Target, a MoaD/ThiS family protein from Thermoprotei: MTLIKFYGYYREKIGENSIEVRGAYTLQELLEKLKEELKEKKEILFEDGKLKRNILLAVNDDLVSLDNIAEVYISDKDTVSIMPLPSGG

Starting binder, a nanobody of 121 residues: DVQLQESGGGSVQAGGSLTLSCTASGLIFSLTLMGWYRQAPGKERELIATIIPGDDTYYKDSVQGRFIITRDNTGDNTKSTVTLQMNRLKPEDTAVYYCNTFDFKRDVHTWGQGTRVTVSS

Predicted complex (target, then binder):
């Protein structure tokens, strides 16, 4: 299972530190399954079916572009981090 | 510990350009962002630009299209330099500009001392 970790505002609003997702091979597939898992809470992360543009996304601590999610391969040992842009302090 | 050295800034007429530079040195952990914030008089400090691996950038709407954040390497892999090219400056861009790093795992900001930018009409 791939582990999805939530940080900051997203962790607070979703009410979970992490969610485990099975059966995704790309980051795009993982995010589609996450949307299904979140049900009514999906609006915290998604807008018009797409991940909100101000989300920061990382695979194993490596930040990735939201434009490349279909080309980013993942495995059941990977951790995906979902983070807000940081506030000014 | 991360240390930040900022440079650039000053006074310019509306429509002018300025370039800010920031060099980060020391231990930079994974899941760390570099970016620029600004604080206008009487306002809260706000994120205006950040750079993400793979040349992706984020800009606040009010600076999109006018400000360009870039990263360059020194000849030394212990330092990271980020620049903010500010074009078509407006009086409302007047603020103190801060270089920042943010470590998501530790929830820790490191701030530069701030660089004043004044844009006169």
């Amino acid at each position: 299972m791939t582990l999805i970790k939530f940080y900051g505002y997203y962790r607070e609003k979703i009410g979970e530190n992490s969610i485990e997702v099975r059966g995704a091979y790309t980051l795009q597939e993982l995010l589609e399954k996450l949307k299904e898992e979140l049900k009514e809470k999906k609006e915290i992360l998604f807008e018009d079916g797409k991940l909100k543009r101000n989300i920061l996304l990382a695979v194993n601590d490596d930040l990735v572009s939201l434009d490349n999610i279909a080309e980013v391969y993942i495995s059941d040992k990977d951790t995906v981090s979902i983070m807000p842009l940081p506030s000014g302090g | 510990d991360v240390q930040l050295q900022e440079s650039g800034g000053g006074s310019v007429q509306a429509g002018g350009s300025l370039t800010l530079s920031c060099t980060a040195s020391g231990l930079i952990f994974s899941l760390t962002l570099m970016g620029w914030y600004r604080q206008a008089p009487g306002k809260e400090r706000e994120l205006i630009a950040t750079i993400i691996p793979g040349d992706d950038t984020y800009y606040k709407d009010s600076v999109q299209g006018r400000f360009i954040i870039t990263r360059d390497n020194t000849g030394d892999n212990t330092k990271s330099t980020v620049t903010l090219q500010m074009n078509r400056l407006k009086p409302e861009d007047t603020a103190v500009y801060y270089c920042n790093t943010f470590d998501f795992k530790r929830d820790v900001h490191t701030w530069g001392q701030g660089t004043r930018v004044t844009v006169s009409s």

The starting nanobody covers a hydrophobic patch formed by target strand residues L56 and M83 and loop residue L63. It also reaches acidic target D61 and follows the target's C-terminal tail from P84 to G88. Residues not marked as the target's belong to the binder, and numbering is sequential along each chain, not an antibody scheme. Every structure and outcome here is computed rather than measured.

## Variant 1: CDR1 and CDR2

What do S30V, L31F and D56E do together? S30 hydrogen-bonds to target D61, L31 rests against target D61, L63 and M83, and D56 hydrogen-bonds to target S65. The variant ranks worse than the starting design. It has no reliable modelled pose, so the cause cannot be traced.

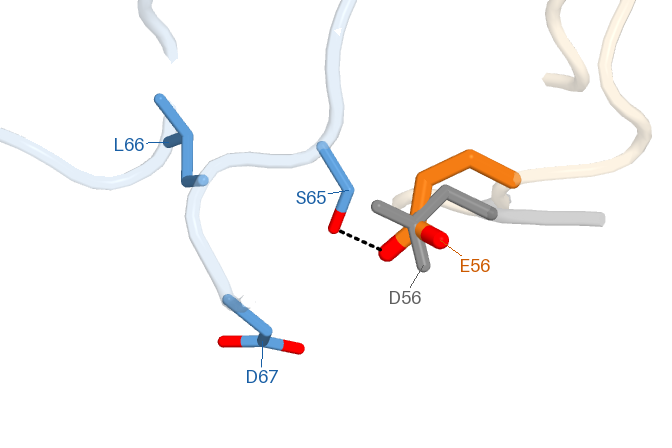
D56E beside target S65, L66 and D67, with the old side chain gray, the new one orange and target residues blue. Dashes in these pictures mark polar contacts in a single prediction; the description keeps to bonds found in a majority of the models.

## Variant 2: CDR1

Does I28S matter, given that I28 has no steady contact with the target? The ranking is about the same, and I28 stays. Serine makes no lasting contact either, suggesting that this position contributes little, although F104 loses touch with target P86.

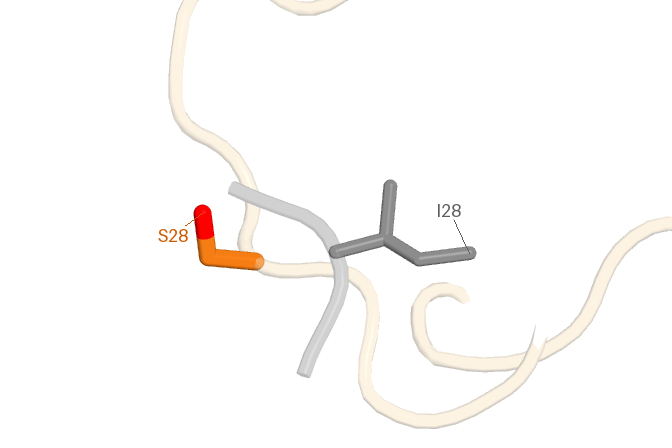
I28S, with no target residue near enough to draw.

## Variant 3: CDR3

What does F104L do where phenylalanine lies against target L56, M83, P84 and P86? It scores level with the starting design, which is retained. Leucine keeps target L56 and M83 and trades the prolines for target L63, so this patch appears to accept more than one hydrophobic shape.

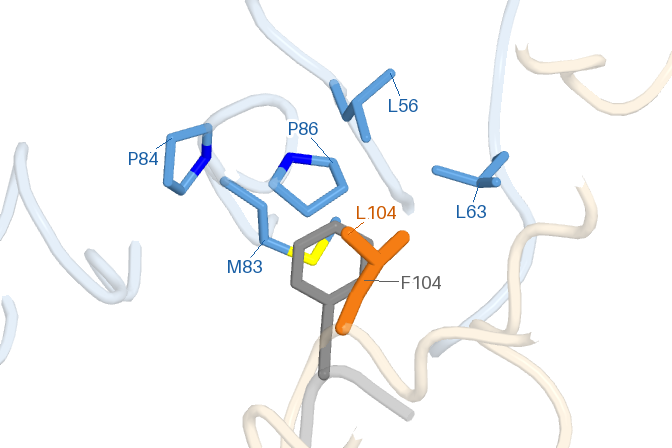
F104L among target L56, L63, M83, P84 and P86.

## Variant 4: CDR1 and CDR3

How do L31I and F104I fare, when both original residues press on target M83 and its neighbors? The predicted effect is negative, and the binder cannot be placed with confidence. Isoleucine branches close to the backbone and may fit poorly, but neither replacement can be singled out.

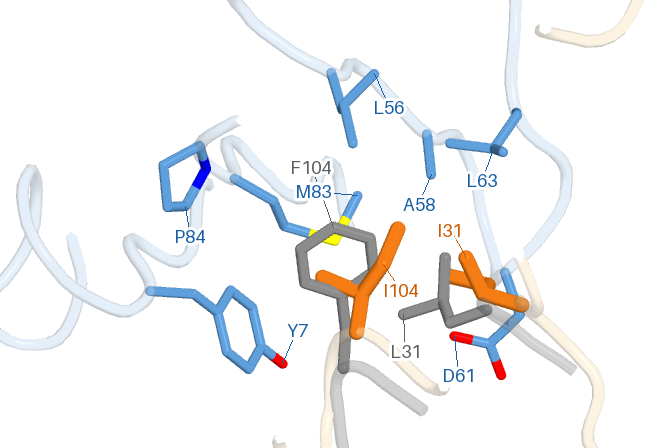
L31I and F104I near target L56, D61, L63, M83 and P84.

## Variant 5: CDR1 and CDR3

What follows from S30K with F104Y? S30 hydrogen-bonds to target D61, while F104 covers target L56, M83, P84 and P86. The pair ranks better and becomes the best design so far. K30 lies along target D61 and forms a salt bridge with target D62, suiting this acidic loop. Y104 keeps target M83 and P84 and adds a hydrogen bond to the latter's backbone. Either could explain the gain.

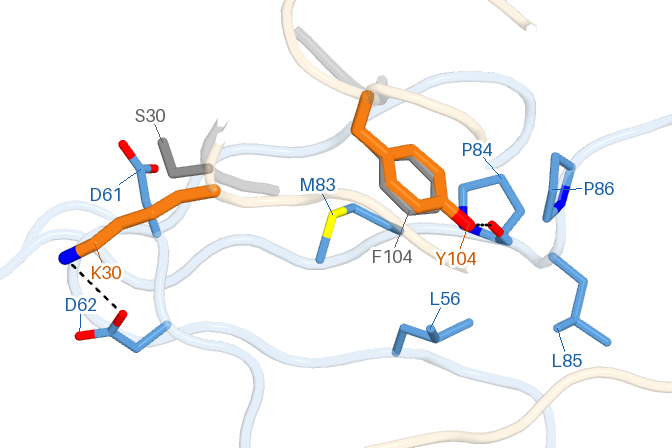
S30K and F104Y with target D61, D62, M83 and P84.

## Variant 6: CDR2 and CDR3

How does the tail respond to Y58W and F102H, where Y58 touches target L85 and F102 touches target P86? This variant scores below the best design so far, with no dependable pose. Tryptophan's bulk or histidine's polarity might disturb these nonpolar contacts.

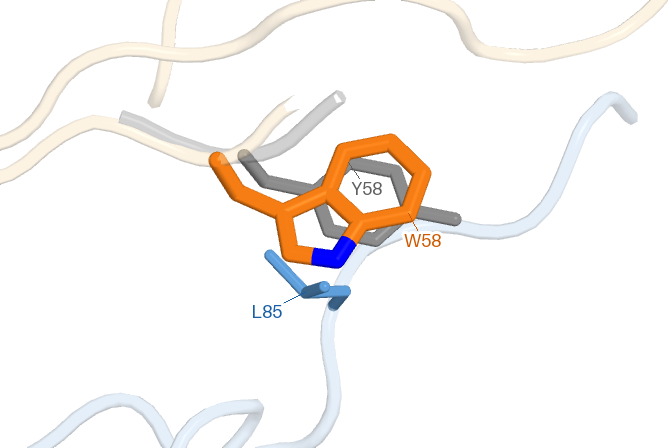
Y58W beside target L85.

## Variant 7: CDR2 and CDR3

What happens with I52L, K105H and D107E? I52 touches target L56, K105 forms a salt bridge with target D61, and D107 has no steady partner. The predicted effect is positive, and all three are carried forward.

L52 keeps target L56, and H105 sits against target D61 with a hydrogen bond. E107, one carbon longer than aspartate, makes a salt bridge with target R11 and a hydrogen bond to the backbone of target G8. Framework R45 also gains a bond to the backbone of target G88, while D56 loses its bond to target S65. Glutamate's reach plausibly helps, though its share is not isolated.

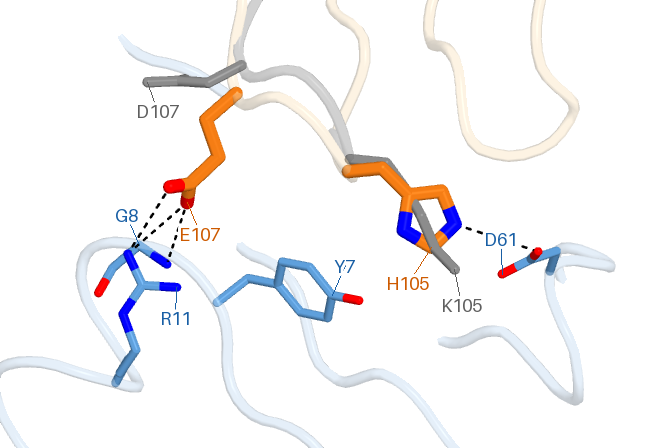
K105H and D107E with target Y7, G8, R11 and D61.

## Variant 8: CDR1 and CDR2

Where do L33E, T50L and P53F lead? L33 contacts target L56 and P86, T50 grazes target L85, and P53 meets target L63 and V64. The variant ranks far worse and yields no trustworthy pose. Burying glutamate against nonpolar residues is one possible cost, and crowding by the larger side chains is another.

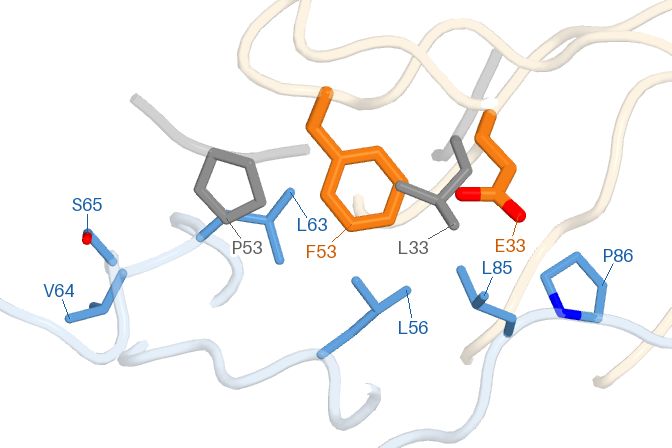
L33E and P53F near target L56, L63, V64 and P86.

## Variant 9: CDR2

What does P53A alone do to the contact with target L63 and V64? It scores above the best design so far and takes its place. Alanine keeps both contacts, D56 regains its hydrogen bond to target S65, and H105 adds one to target Y7. Removing the proline ring may let the loop settle more comfortably.

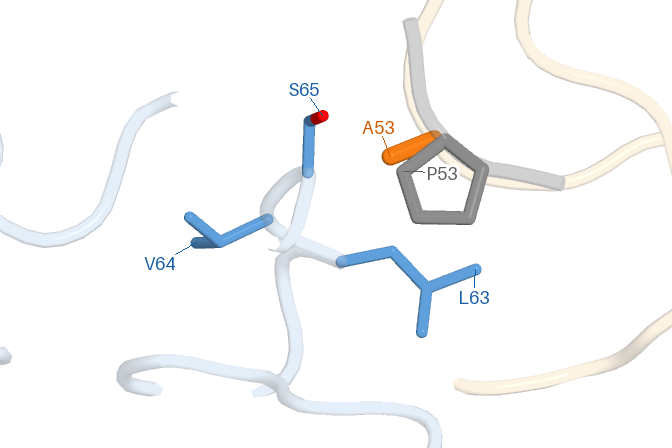
P53A beside target L63, V64 and S65.

## Variant 10: CDR2

What is the effect of D56R, which reverses the charge of the residue bonded to target S65? It ranks worse. That hydrogen bond disappears, as does the one between H105 and target Y7. Arginine also ends up near target R53, so repulsion between positive charges probably adds to the loss.

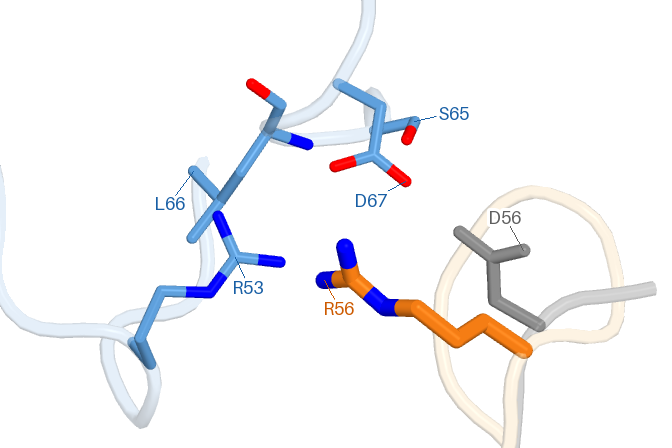
D56R with target R53, S65 and D67.

## Variant 11: CDR3

How does CDR3 take F102R, H105W and H109Q? F102 rests on target P86, H105 hydrogen-bonds to target Y7 and D61, and H109 bonds to the backbone of target S87. The predicted effect is strongly negative. The pose is too uncertain to show which contacts matter, though arginine seems an unlikely partner for a proline ring.

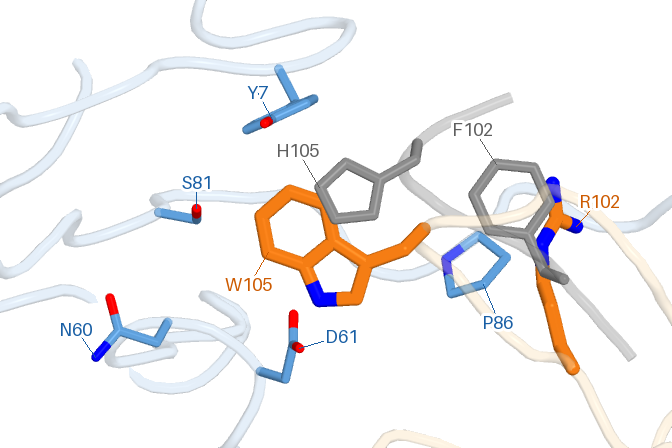
F102R and H105W near target Y7, D61 and P86.

## Variant 12: CDR3

What does the reversal Y104F show? In the best design so far, Y104 touches target Y7, M83 and P86 and hydrogen-bonds to the backbone of target P84. Phenylalanine scores below it. The ring still meets target M83 and P86, and now L56, but loses target Y7 and the hydrogen bond. Since only the hydroxyl is removed, that group likely helps anchor the ring.

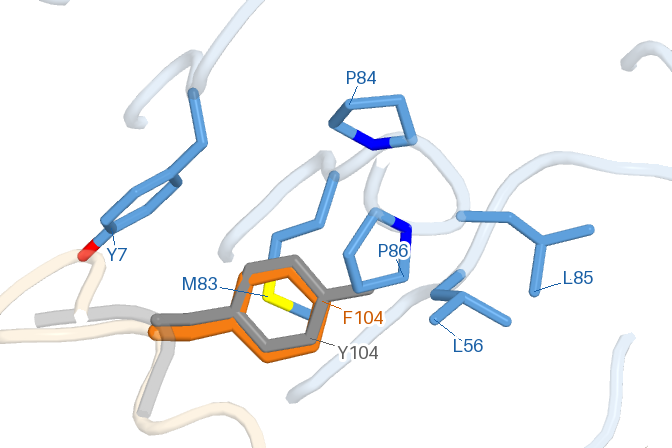
Y104F among target Y7, L56, M83, P84 and P86.

## Variant 13: all three CDRs

What comes of L31R, L52F and E107D? L31 contacts target D61, L63 and M83, L52 contacts target L56, and E107 holds target G8 and R11. Together they rank far worse. R31 only brushes target D61 and L63, F52 keeps target L56, and D107 has no steady contact. Y104 also loses its backbone bond. Poorer hydrophobic packing and a shorter acid may both contribute.

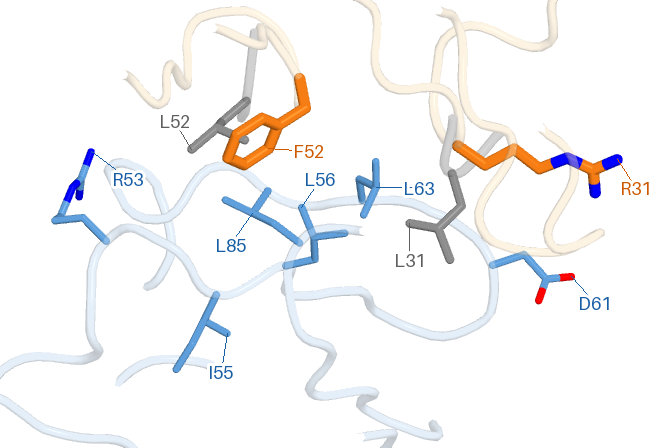
L31R and L52F near target L56, D61 and L63, with the old binder laid onto the new pose.

## Variant 14: CDR2 and CDR3

How do A53I, H105R and E107D compare? A53 meets target L63 and V64, H105 bonds to target Y7 and D61, and E107 to target G8 and R11. The variant scores far below the best design so far. I53 keeps only target L63, and R105 forms a salt bridge with target D61 but misses target Y7. D107 again finds no partner, probably because it is too short, though the blame cannot be divided.

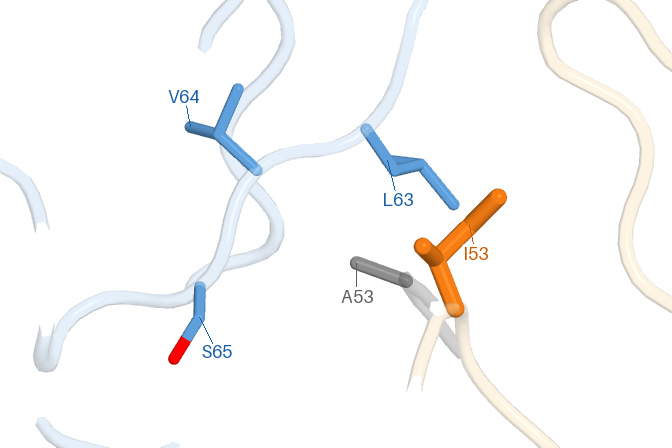
A53I beside target L63, V64 and S65.

## Variant 15: CDR2

What does Y58Q do where tyrosine leans on target L85? Its predicted effect is large and negative. Glutamine still touches target L85 and adds target N54, while Y104 leaves target P86. These contacts hardly explain so large a drop, but a flexible polar chain may cover leucine less well than a ring does.

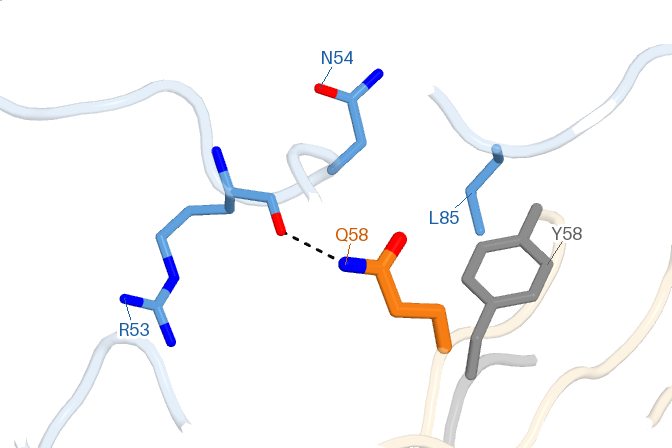
Y58Q with target R53, N54 and L85.

## Variant 16: CDR2 and CDR3

What results from T50I with Y104M? T50 only skims target L85, whereas Y104 touches target Y7, M83 and P86 and bonds to the backbone of target P84. The pair ranks far worse. I50 reaches target P86, and M104 lies on target L56, L63 and M83 without the hydrogen bond. K30 also loses its salt bridge. The missing polar contacts may outweigh the new packing.

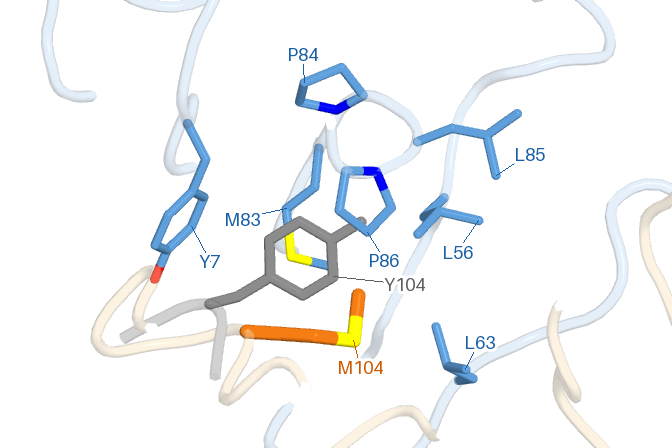
Y104M among target L56, L63, M83, P84 and P86.

## Variant 17: CDR1 and CDR2

What about L31F, L33K and L52V, whose three leucines together cover target L56, L63, M83 and P86? The variant scores far below the best design so far, and its placement is unresolved. As with glutamate earlier, a charge at position 33 may be costly to bury, but the other replacements could also be responsible.

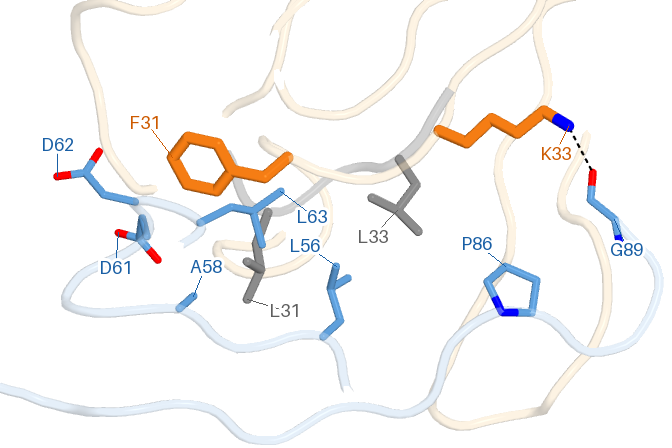
L31F and L33K near target L56, D61, L63 and P86.

## Variant 18: CDR2

How does L52Y alone fare against target L56, the leucine's partner? It ranks worse. Tyrosine keeps that contact, so the contacts offer no clear explanation. Its ring may simply be a poorer fit than a compact aliphatic chain.

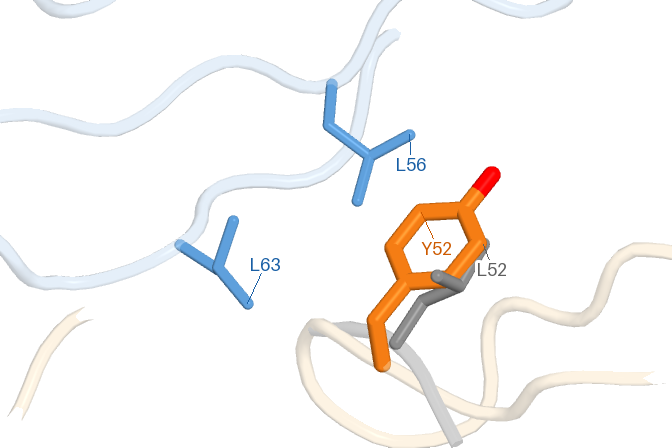
L52Y beside target L56 and L63.

## Variant 19: CDR1

What do K30V and L31Y do? K30 lies on target D61 and pairs with target D62, while L31 touches target D61, L63 and M83. The predicted effect is strongly negative. Neither new residue holds a steady contact, and Y104 switches its backbone bond from target P84 to target D61. Losing the CDR1 contacts appears to shift the wider interface.

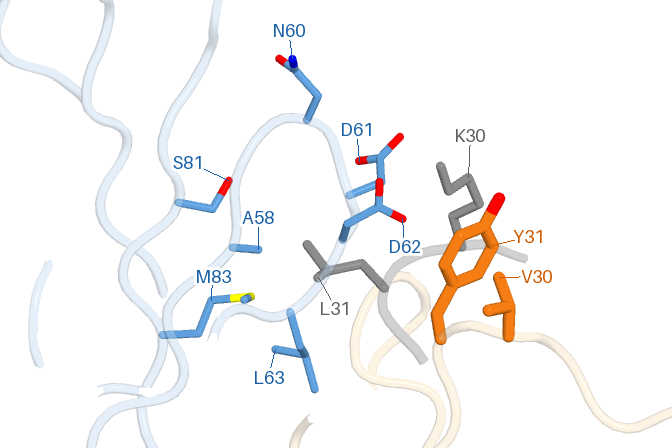
K30V and L31Y near target D61, D62, L63 and M83.

## What the target wants from a binder

The best design overall is variant 9, which carries S30K, I52L, P53A, F104Y, K105H and D107E. It ranks far better than the start, with a confidently predicted interface.

Its sequence: DVQLQESGGGSVQAGGSLTLSCTASGLIFKLTLMGWYRQAPGKERELIATILAGDDTYYKDSVQGRFIITRDNTGDNTKSTVTLQMNRLKPEDTAVYYCNTFDYHREVHTWGQGTRVTVSS

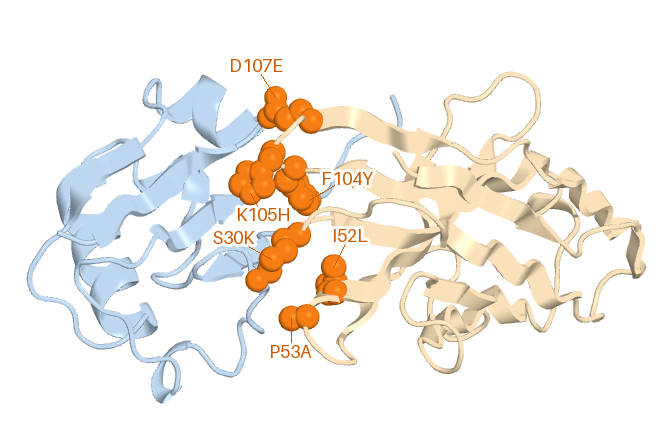
The whole final complex, with the target pale blue, the binder pale orange and side chains that differ from the start as orange spheres.

The predictions favor a hydrophobic center, with L31, L33 and L52 covering target L56, L63 and M83, and a small alanine at 53 beside target L63 and V64. They favor tyrosine at 104, which both packs and bonds to the backbone of target P84. Along the target's tail, Y58 and F102 set rings against target L85 and P86, while H109 and R45 bond to the backbone.

Around this center, the favored design matches the target's polar groups: K30 with target D62, D56 with target S65, H105 with target Y7 and D61, and the long acid E107 with target G8 and R11. The evidence for K30, L52, H105 and E107 comes from combined replacements, so their individual benefits remain uncertain.

Single replacements argue against tyrosine at 52, arginine at 56, glutamine at 58 and removing the hydroxyl at 104. Combined ones suggest, less firmly, avoiding charges at 31, 33 and 102, aromatic rings at 31, bulk at 53 and a shorter acid at 107.